Mutating an antibody Fv against a DUF2846 protein

The site on the DUF2846 domain-containing protein from Vineibacter terrae posed a problem of mixed chemistry. Its strands and loops set arginines and aspartates among threonines, glycines and a few nonpolar side chains, so a binder had to cover the surface without stranding charged or polar groups away from water. All complex structures were predicted, and binding effects were judged from them by computation, not measurement.

Target sequence: MRSAIFVLSCAAILGACTPNPPVTTVTDADAKRFGTNPGMGALYVVRTNDEMSAYGLDLGLDTRSIATLGQNTYTRVDLASGPHTLTCRGARAPLVVQIMSGQPTFIDAALMQGRCVMAPLDQASGRARVLGSQLMPPRS

Starting Fv: VH: EVQLVESGGGLVQPGGSLRLSCAASGFTFSSYDIHWVRQAPGKGLEWVAYIFGNGSSSSYADSVKGRFTISADTSKNTAYLQMNSLRAEDTAVYYCAREDISSIFGHYFDYWGQGTLVTVSS VL: DIQMTQSPSSLSASVGDRVTITCRASQSILLFLAWYQQKPGKAPKLLIYSASKLQSGVPSRFSGSRSGTDFTLTISSLQPEDFATYYCQQSFGDKFTFGQGTKVEIK

In silico complex, binder last:
Amino acid sequence: MRSAIFVLSCAAILGACTPNPPVTTVTDADAKRFGTNPGMGALYVVRTNDEMSAYGLDLGLDTRSIATLGQNTYTRVDLASGPHTLTCRGARAPLVVQIMSGQPTFIDAALMQGRCVMAPLDQASGRARVLGSQLMPPRS
Amino acid sequence: EVQLVESGGGLVQPGGSLRLSCAASGFTFSSYDIHWVRQAPGKGLEWVAYIFGNGSSSSYADSVKGRFTISADTSKNTAYLQMNSLRAEDTAVYYCAREDISSIFGHYFDYWGQGTLVTVSS
Amino acid sequence: DIQMTQSPSSLSASVGDRVTITCRASQSILLFLAWYQQKPGKAPKLLIYSASKLQSGVPSRFSGSRSGTDFTLTISSLQPEDFATYYCQQSFGDKFTFGQGTKVEIK
Repeated sequence: MRSAIFVLSCAAILGACTPNPPVTTVTDADAKRFGTNPGMGALYVVRTNDEMSAYGLDLGLDTRSIATLGQNTYTRVDLASGPHTLTCRGARAPLVVQIMSGQPTFIDAALMQGRCVMAPLDQASGRARVLGSQLMPPRS
Repeated sequence: EVQLVESGGGLVQPGGSLRLSCAASGFTFSSYDIHWVRQAPGKGLEWVAYIFGNGSSSSYADSVKGRFTISADTSKNTAYLQMNSLRAEDTAVYYCAREDISSIFGHYFDYWGQGTLVTVSS
Repeated sequence: DIQMTQSPSSLSASVGDRVTITCRASQSILLFLAWYQQKPGKAPKLLIYSASKLQSGVPSRFSGSRSGTDFTLTISSLQPEDFATYYCQQSFGDKFTFGQGTKVEIK
């Protein structure tokens, strides 16, 4: 017999007060189509070749750890539109990212002189770098 | 063991200058931010400035911007705070501190020196 | 600039008491908060980082928590060595700010 006690988790599972949704798992091929889910945006964080290739870049999004990027890898996260905060271990400051519904947003992350440096990319540059990179699965 | 040792504090007249040193050991100096944090007598802590140990970036609190200059000599594992145009409100114990960079969510000072007293008075 | 409002400014307590100190940030700082202990004539000592994580070597009677922009340091059973001044510190942006401090004194 299944108890419905958390039905009411007060509708947390039922959609009235949802927990943070899990990071969407997509294939590298699907992510490289740069589509967005209806009503959502997508964030791509891509790491190009940099000076310290063995050092992993640990990424956080809002209050959650999302990925560790190696050289020539990227991650993709589906997000609600609006402001989100991207962090990187060793960066001077977090980066506020405005997510727009219906389109991807691209951020470069690189190890530069011992520090994680994050910067926005335009659509053409972001797509090109992601296409030349390999998808890292997001952290659960 | 990580150590930070401040020196160069003393008595100085208003409008004068003083240079503080923070000698570091026990870690890779060029890979860490070094901060100055001050504490006026009987008061709380106030962040002053930081420099990345390779000298590539720095920042200042508004209260000292234009008057203080932070620098680093990587070959000596030493950060410096050049304090010019000193005012009575700059009177404080000046600490240097190392910023821990291992956490995604926050930068915090894991090692501190013992401080050096700067007194600005006529 | 992000202001950190710390309360109370001082408190008196006995050994064994549960002590709670709060900081409120003037805006969201996510988890970018640390707590320090300072004894007279000494440099501050890190207790809690990332709002709730205990620094190595700090006794487990110290804990930190967050609710929105409100942050709490709790000492579950005050010990004689815990009489000190406590500071919160935010590190969300390019500049850091400290709370005003809370002095914990013997009752």

Residues were numbered sequentially along each chain, not by an antibody scheme. Each trial was built on and compared with the template, the best design up to that point.

1. Heavy-chain F52I+S56G changed a ring that lay against target R115 and a serine that grazed target Q113. The variant was predicted to keep its affinity, and the template stayed. I52 only brushed R115 and G56 had no steady contact. Heavy-chain I101 gained packing on R115 and a backbone hydrogen bond with target G90, which may have compensated.

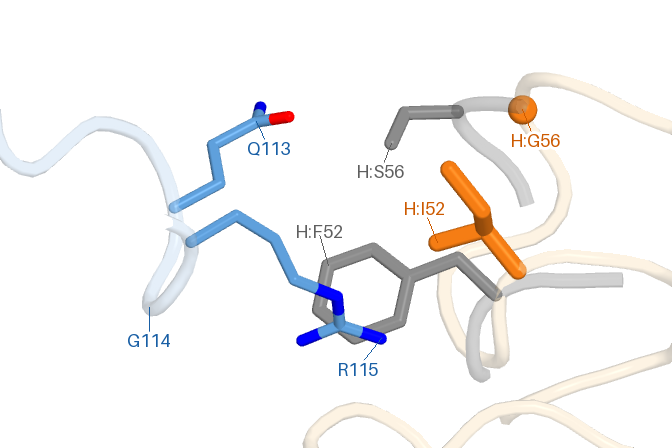
Heavy-chain F52I+S56G beside target Q113, G114 and R115, with old side chains in gray, new ones in orange and target residues in blue. Only one of the repeated predictions is pictured each time, with dashes for its possible hydrogen bonds; a bond that most other predictions lack is treated as absent in the text.

2. Light-chain L30E replaced a leucine that rested on target D62, T63 and T85. Modelled engagement of the target waned, and the mutation was dropped. The glutamate hydrogen-bonded to T85 but brought its negative charge close to D62. Repulsion probably outweighed the new bond.

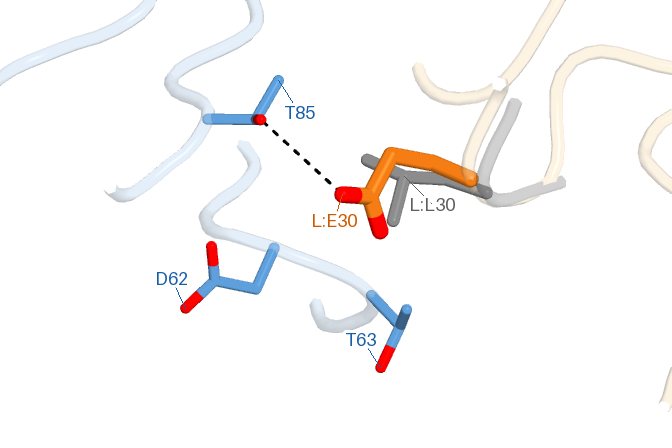
Light-chain L30E with target D62, T63 and T85.

3. Heavy-chain F52M+light-chain F92Y altered the ring on target R115 and another on target T85 and P94. The variant was predicted to be about as able to bind as the template, and was not kept. M52 packed on target R92 instead, while Y92 held P94 but left T85. Heavy-chain I101 again reached target G90 and R115, so losses and gains may have balanced.

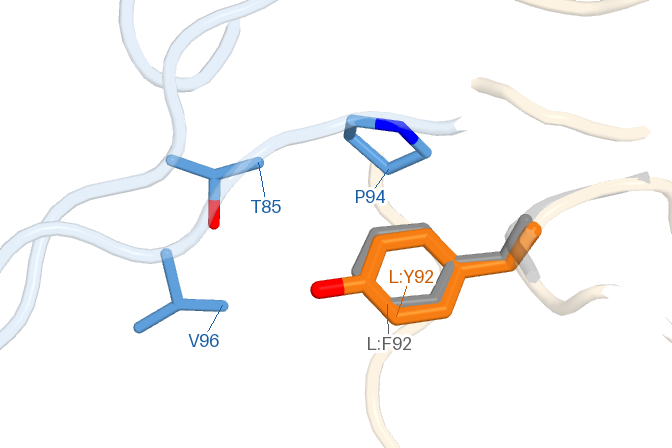
Light-chain F92Y with target T85, P94 and V96.

4. Heavy-chain I101S shortened a CDR-H3 residue that only skimmed target R89 and G90. It was expected to improve binding, and the variant became the template. The serine skimmed the same residues, so contacts did not explain the gain. A small polar group may have suited this loosely covered position better than a hydrophobic one.

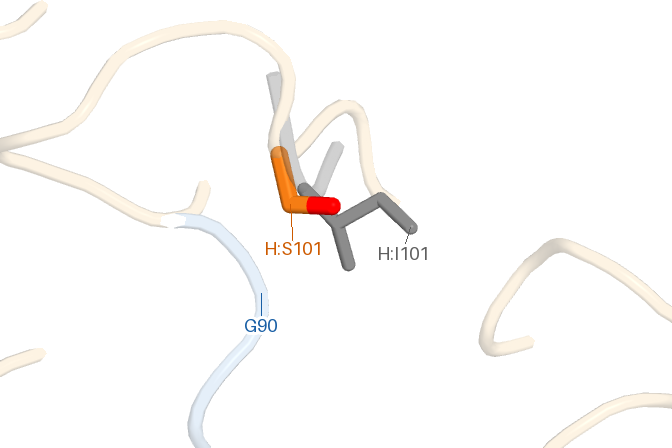
Heavy-chain I101S with target G90.

5. Heavy-chain I104T+light-chain F92D changed an isoleucine lying across target D58, L59, S65 and T87, and the ring on target P94. The variant was predicted to lose much of its affinity and was discarded. No reliable bound arrangement emerged. Both mutations traded nonpolar surface for polar groups, a plausible cause, but their effects could not be separated.

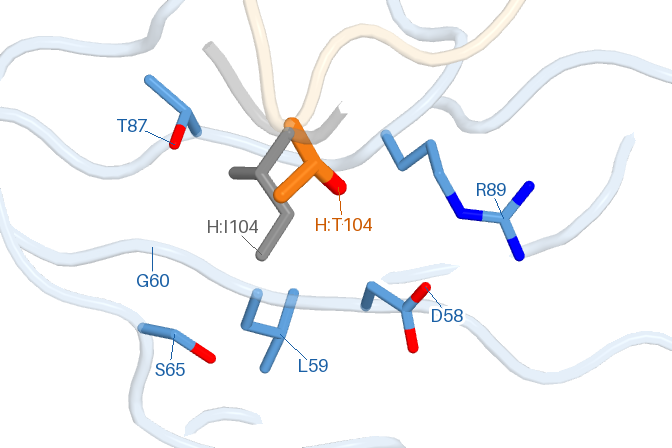
Heavy-chain I104T, laid onto the template's pose, with target D58, L59, G60, S65, T87 and R89.

6. Heavy-chain Y50E+N54L replaced a tyrosine packed against target R92 and an asparagine hydrogen-bonded to the backbone of target Q113. Computed engagement weakened, so the template stood. E50 formed a salt bridge with target R115, but L54 found no lasting partner, and heavy-chain D33 and E99 lost their salt bridges to R92. The new ion pair apparently did not repay these losses.

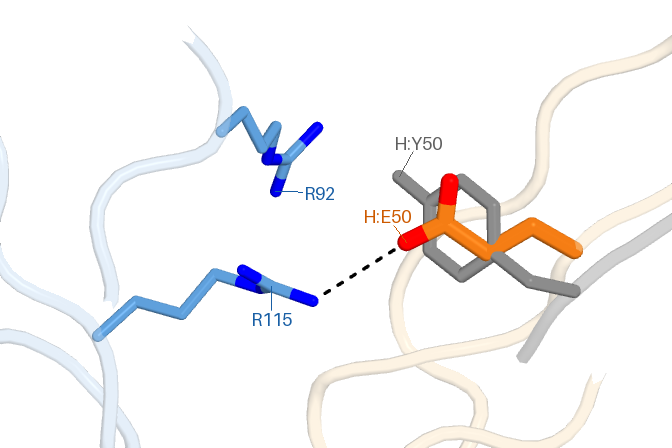
Heavy-chain Y50E with target R92 and R115.

7. Heavy-chain S57D+S103D put acids in place of serines at the fringes of target R115 and R89, respectively. The variant was predicted to be better able to bind and became the template. D57 formed a salt bridge with R115, whereas D103 stayed marginal to R89. That bridge was the likelier source of the gain, although neither mutation was tried alone.

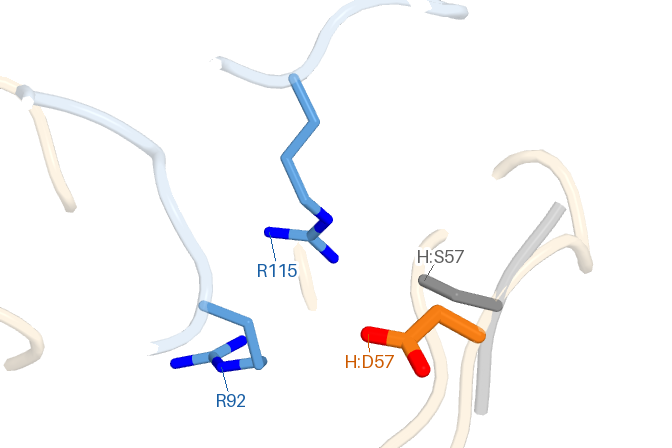
Heavy-chain S57D with target R92 and R115.

8. Heavy-chain H107R+Y108K changed a histidine hydrogen-bonded to target R92 and the A91 backbone, and a tyrosine with no steady target contact. The pair was expected to improve binding and was carried forward. R107 only grazed A91 and R92, and K108 stayed off the target. Elsewhere, target R92 exchanged its salt bridges with heavy-chain D33 and E99 for one with D57, while heavy-chain I104 and F105 gained packing on target L59 and T87, respectively. The benefit thus seemed indirect and could not be assigned to either mutation.

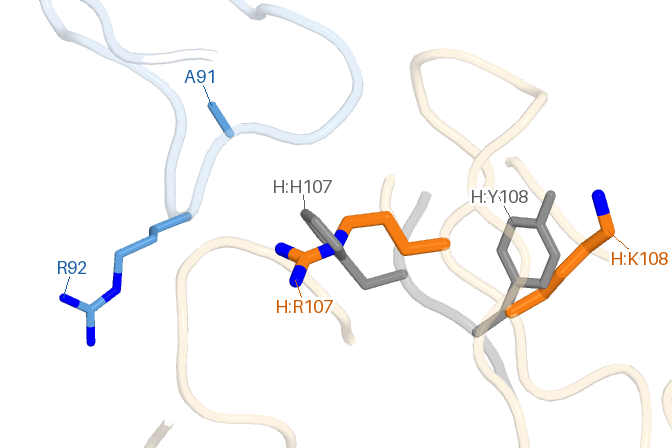
Heavy-chain H107R+Y108K with target A91 and R92.

9. Heavy-chain F52L+R107N altered the ring on target G114 and R115 and the arginine at the edge of target A91 and R92. The variant was predicted to lose affinity and was set aside. L52 preserved the ring's contacts, while N107 had no steady partner. Packing was lost between heavy-chain I104 and target L59, and between light-chain L30 and target T63. Since earlier variants had tolerated changes at 52, suspicion fell on R107N, without proof.

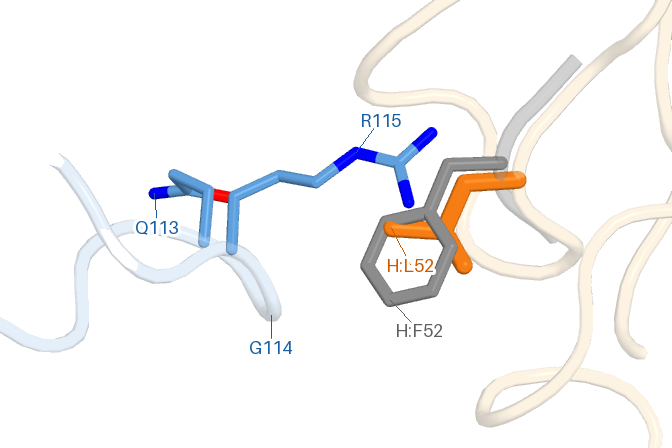
Heavy-chain F52L with target Q113, G114 and R115.

10. Heavy-chain D33M+F105G removed an acid paired with target R115 and a ring spread over target T63, R64 and T87. Predicted engagement fell sharply, and the template was retained. The complex could not be modelled with confidence. Losing the charge, losing the ring or loosening CDR-H3 with a glycine could each have contributed.

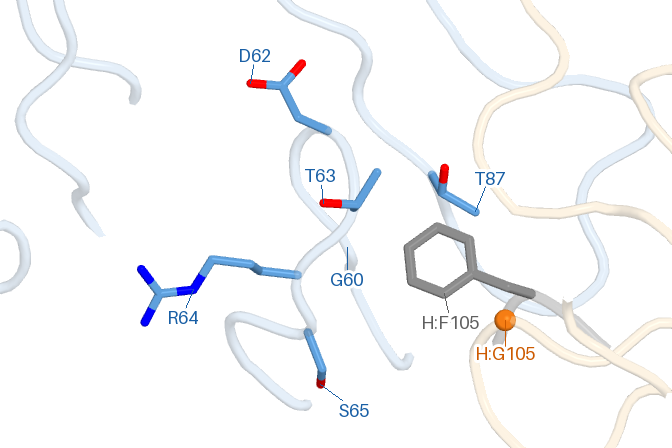
Heavy-chain F105G, laid onto the template's pose, with target G60, D62, T63, R64, S65 and T87.

11. Heavy-chain R107F changed only the arginine that brushed target A91 and R92. The variant was predicted to be less able to bind and was not adopted. The ring packed on target G90 and R92, and R92 returned to heavy-chain D33 and E99, abandoning D57. Added contact therefore brought no gain. With trials 8 and 9, this suggested that arginine at 107 helped indirectly, perhaps by shaping the interface around it.

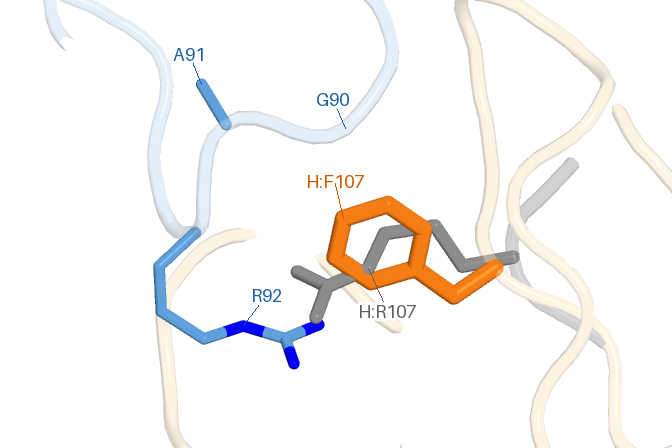
Heavy-chain R107F with target G90, A91 and R92.

12. Heavy-chain S56G, now on its own, removed a serine side chain that rested against target Q113. It was expected to leave binding about as it was, and the template stayed. The glycine made no steady contact, implying that this small patch had contributed little.

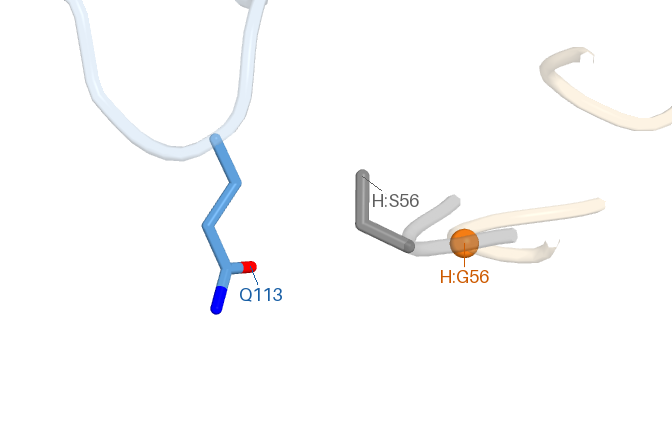
Heavy-chain S56G with target Q113.

13. Heavy-chain I104W enlarged the residue seated on target D58, L59, T87 and R89. The variant was predicted to suffer a large loss of affinity and was discarded. The tryptophan covered D58, L59, G60 and R89 but not T87. Heavy-chain F105 also lost T87, and light-chain L30 and L31 lost target T63. The bulky indole probably pushed its neighbours off the target.

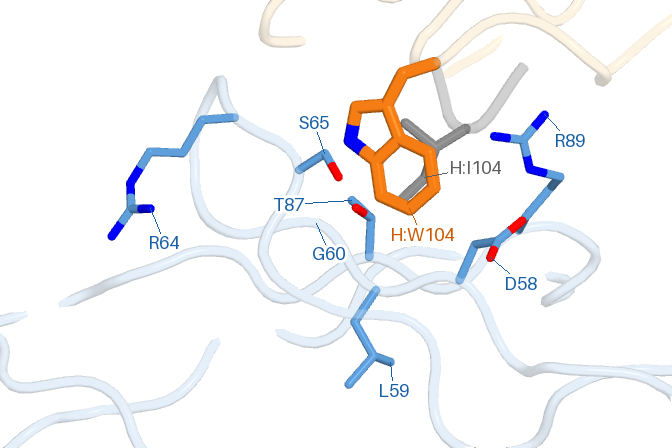
Heavy-chain I104W with target D58, L59, G60, R64, S65, T87 and R89.

14. Heavy-chain S58A changed a serine whose backbone hydrogen-bonded to target R92. Modelled engagement persisted essentially unchanged, and the mutation was not kept. The alanine made only glancing contact with R92, suggesting that neither the hydroxyl nor that bond mattered much.

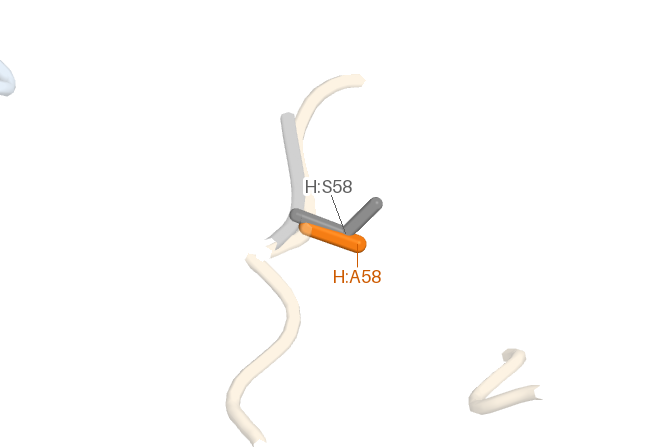
Heavy-chain S58A, with no target residue close enough to be drawn.

15. Heavy-chain I104L+light-chain D94G altered the isoleucine on target D58, L59, T87 and R89, and an aspartate salt-bridged to target R92. The variant was predicted to bind about as well as the template, which remained in place. Leucine kept the isoleucine's partners and added target S65, while G94 only skimmed target R92 and A93. A similarly sized aliphatic group evidently fitted, and the lost bridge may have been dispensable because heavy-chain D57 also paired with R92.

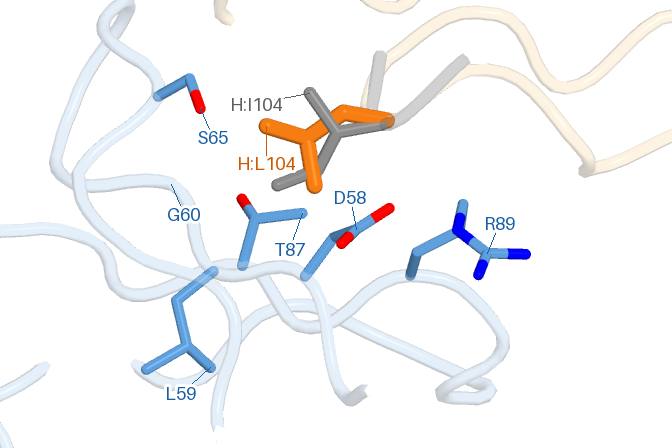
Heavy-chain I104L with target D58, L59, G60, S65, T87 and R89.

16. Heavy-chain D57R+light-chain F32T reversed the charge that bridged target R92 and R115 and removed a ring lying on target T87 and P94. The pair was expected to weaken binding greatly and was dropped. No dependable pose was obtained. An arginine facing these arginines would likely be repelled, but the lost aromatic packing could also have been responsible.

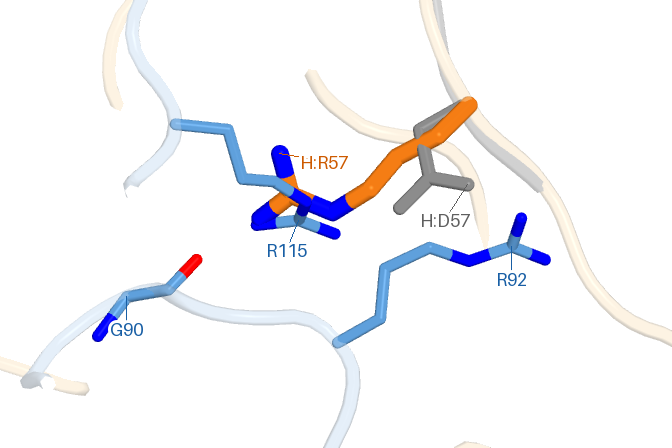
Heavy-chain D57R, laid onto the template's pose, with target G90, R92 and R115.

17. Heavy-chain F52G+I104L removed the ring on target G114 and R115 and again changed the isoleucine on target D58, L59, T87 and R89. The variant was predicted to keep its affinity, and the template stood. G52 scarcely reached R115, and L104 packed as in trial 15. The ring at 52 appeared dispensable, at least alongside that leucine.

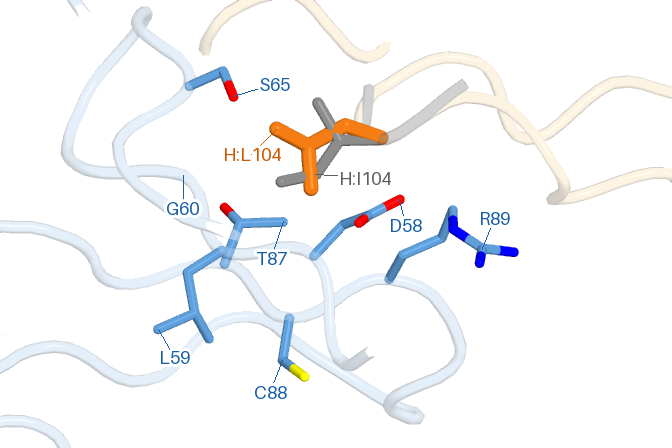
Heavy-chain I104L with target D58, L59, G60, S65, T87, C88 and R89.

The best design was the template from trial 8, carrying heavy-chain S57D+I101S+S103D+H107R+Y108K and an unchanged light chain. Its interface was modelled with confidence, and it was predicted to bind far better than the starting Fv.

Final Fv: VH: EVQLVESGGGLVQPGGSLRLSCAASGFTFSSYDIHWVRQAPGKGLEWVAYIFGNGSDSSYADSVKGRFTISADTSKNTAYLQMNSLRAEDTAVYYCAREDSSDIFGRKFDYWGQGTLVTVSS VL: DIQMTQSPSSLSASVGDRVTITCRASQSILLFLAWYQQKPGKAPKLLIYSASKLQSGVPSRFSGSRSGTDFTLTISSLQPEDFATYYCQQSFGDKFTFGQGTKVEIK

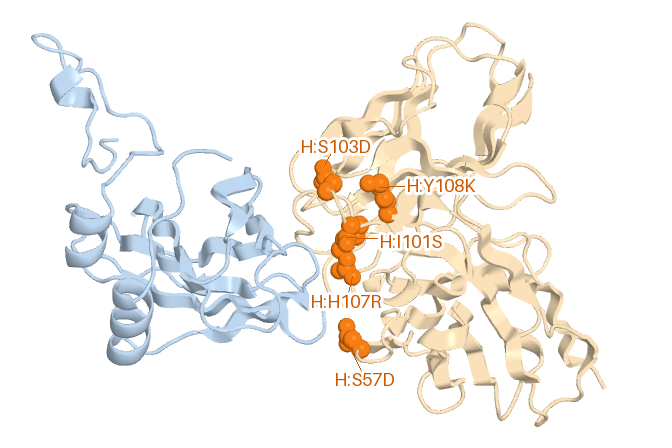
The whole final complex, with the target in pale blue, the binder in pale orange and side chains that differ from the start as orange spheres.

The predictions favored a binder that met target R92 and R115 with acids and covered the neighbouring strands with well-sized nonpolar groups. Heavy-chain D57 paired with both arginines, supported by heavy-chain D33 at R115. Heavy-chain 104 did best as isoleucine or leucine on target D58, L59, T87 and R89. Aromatic rings at heavy-chain 105 and light-chain 32 and 92 covered target T63, R64, T87 and P94, although the evidence for needing them came only from paired mutations. Serine at heavy-chain 101 and arginine at 107 were preferred despite little direct contact, while heavy-chain 52, 56 and 58 and light-chain 94 tolerated change.

The predictions argued against an acid at light-chain 30 beside target D62, tryptophan at heavy-chain 104 and phenylalanine at heavy-chain 107. Less certainly, they disfavored a positive charge at heavy-chain 57 and small or polar replacements for the central nonpolar side chains.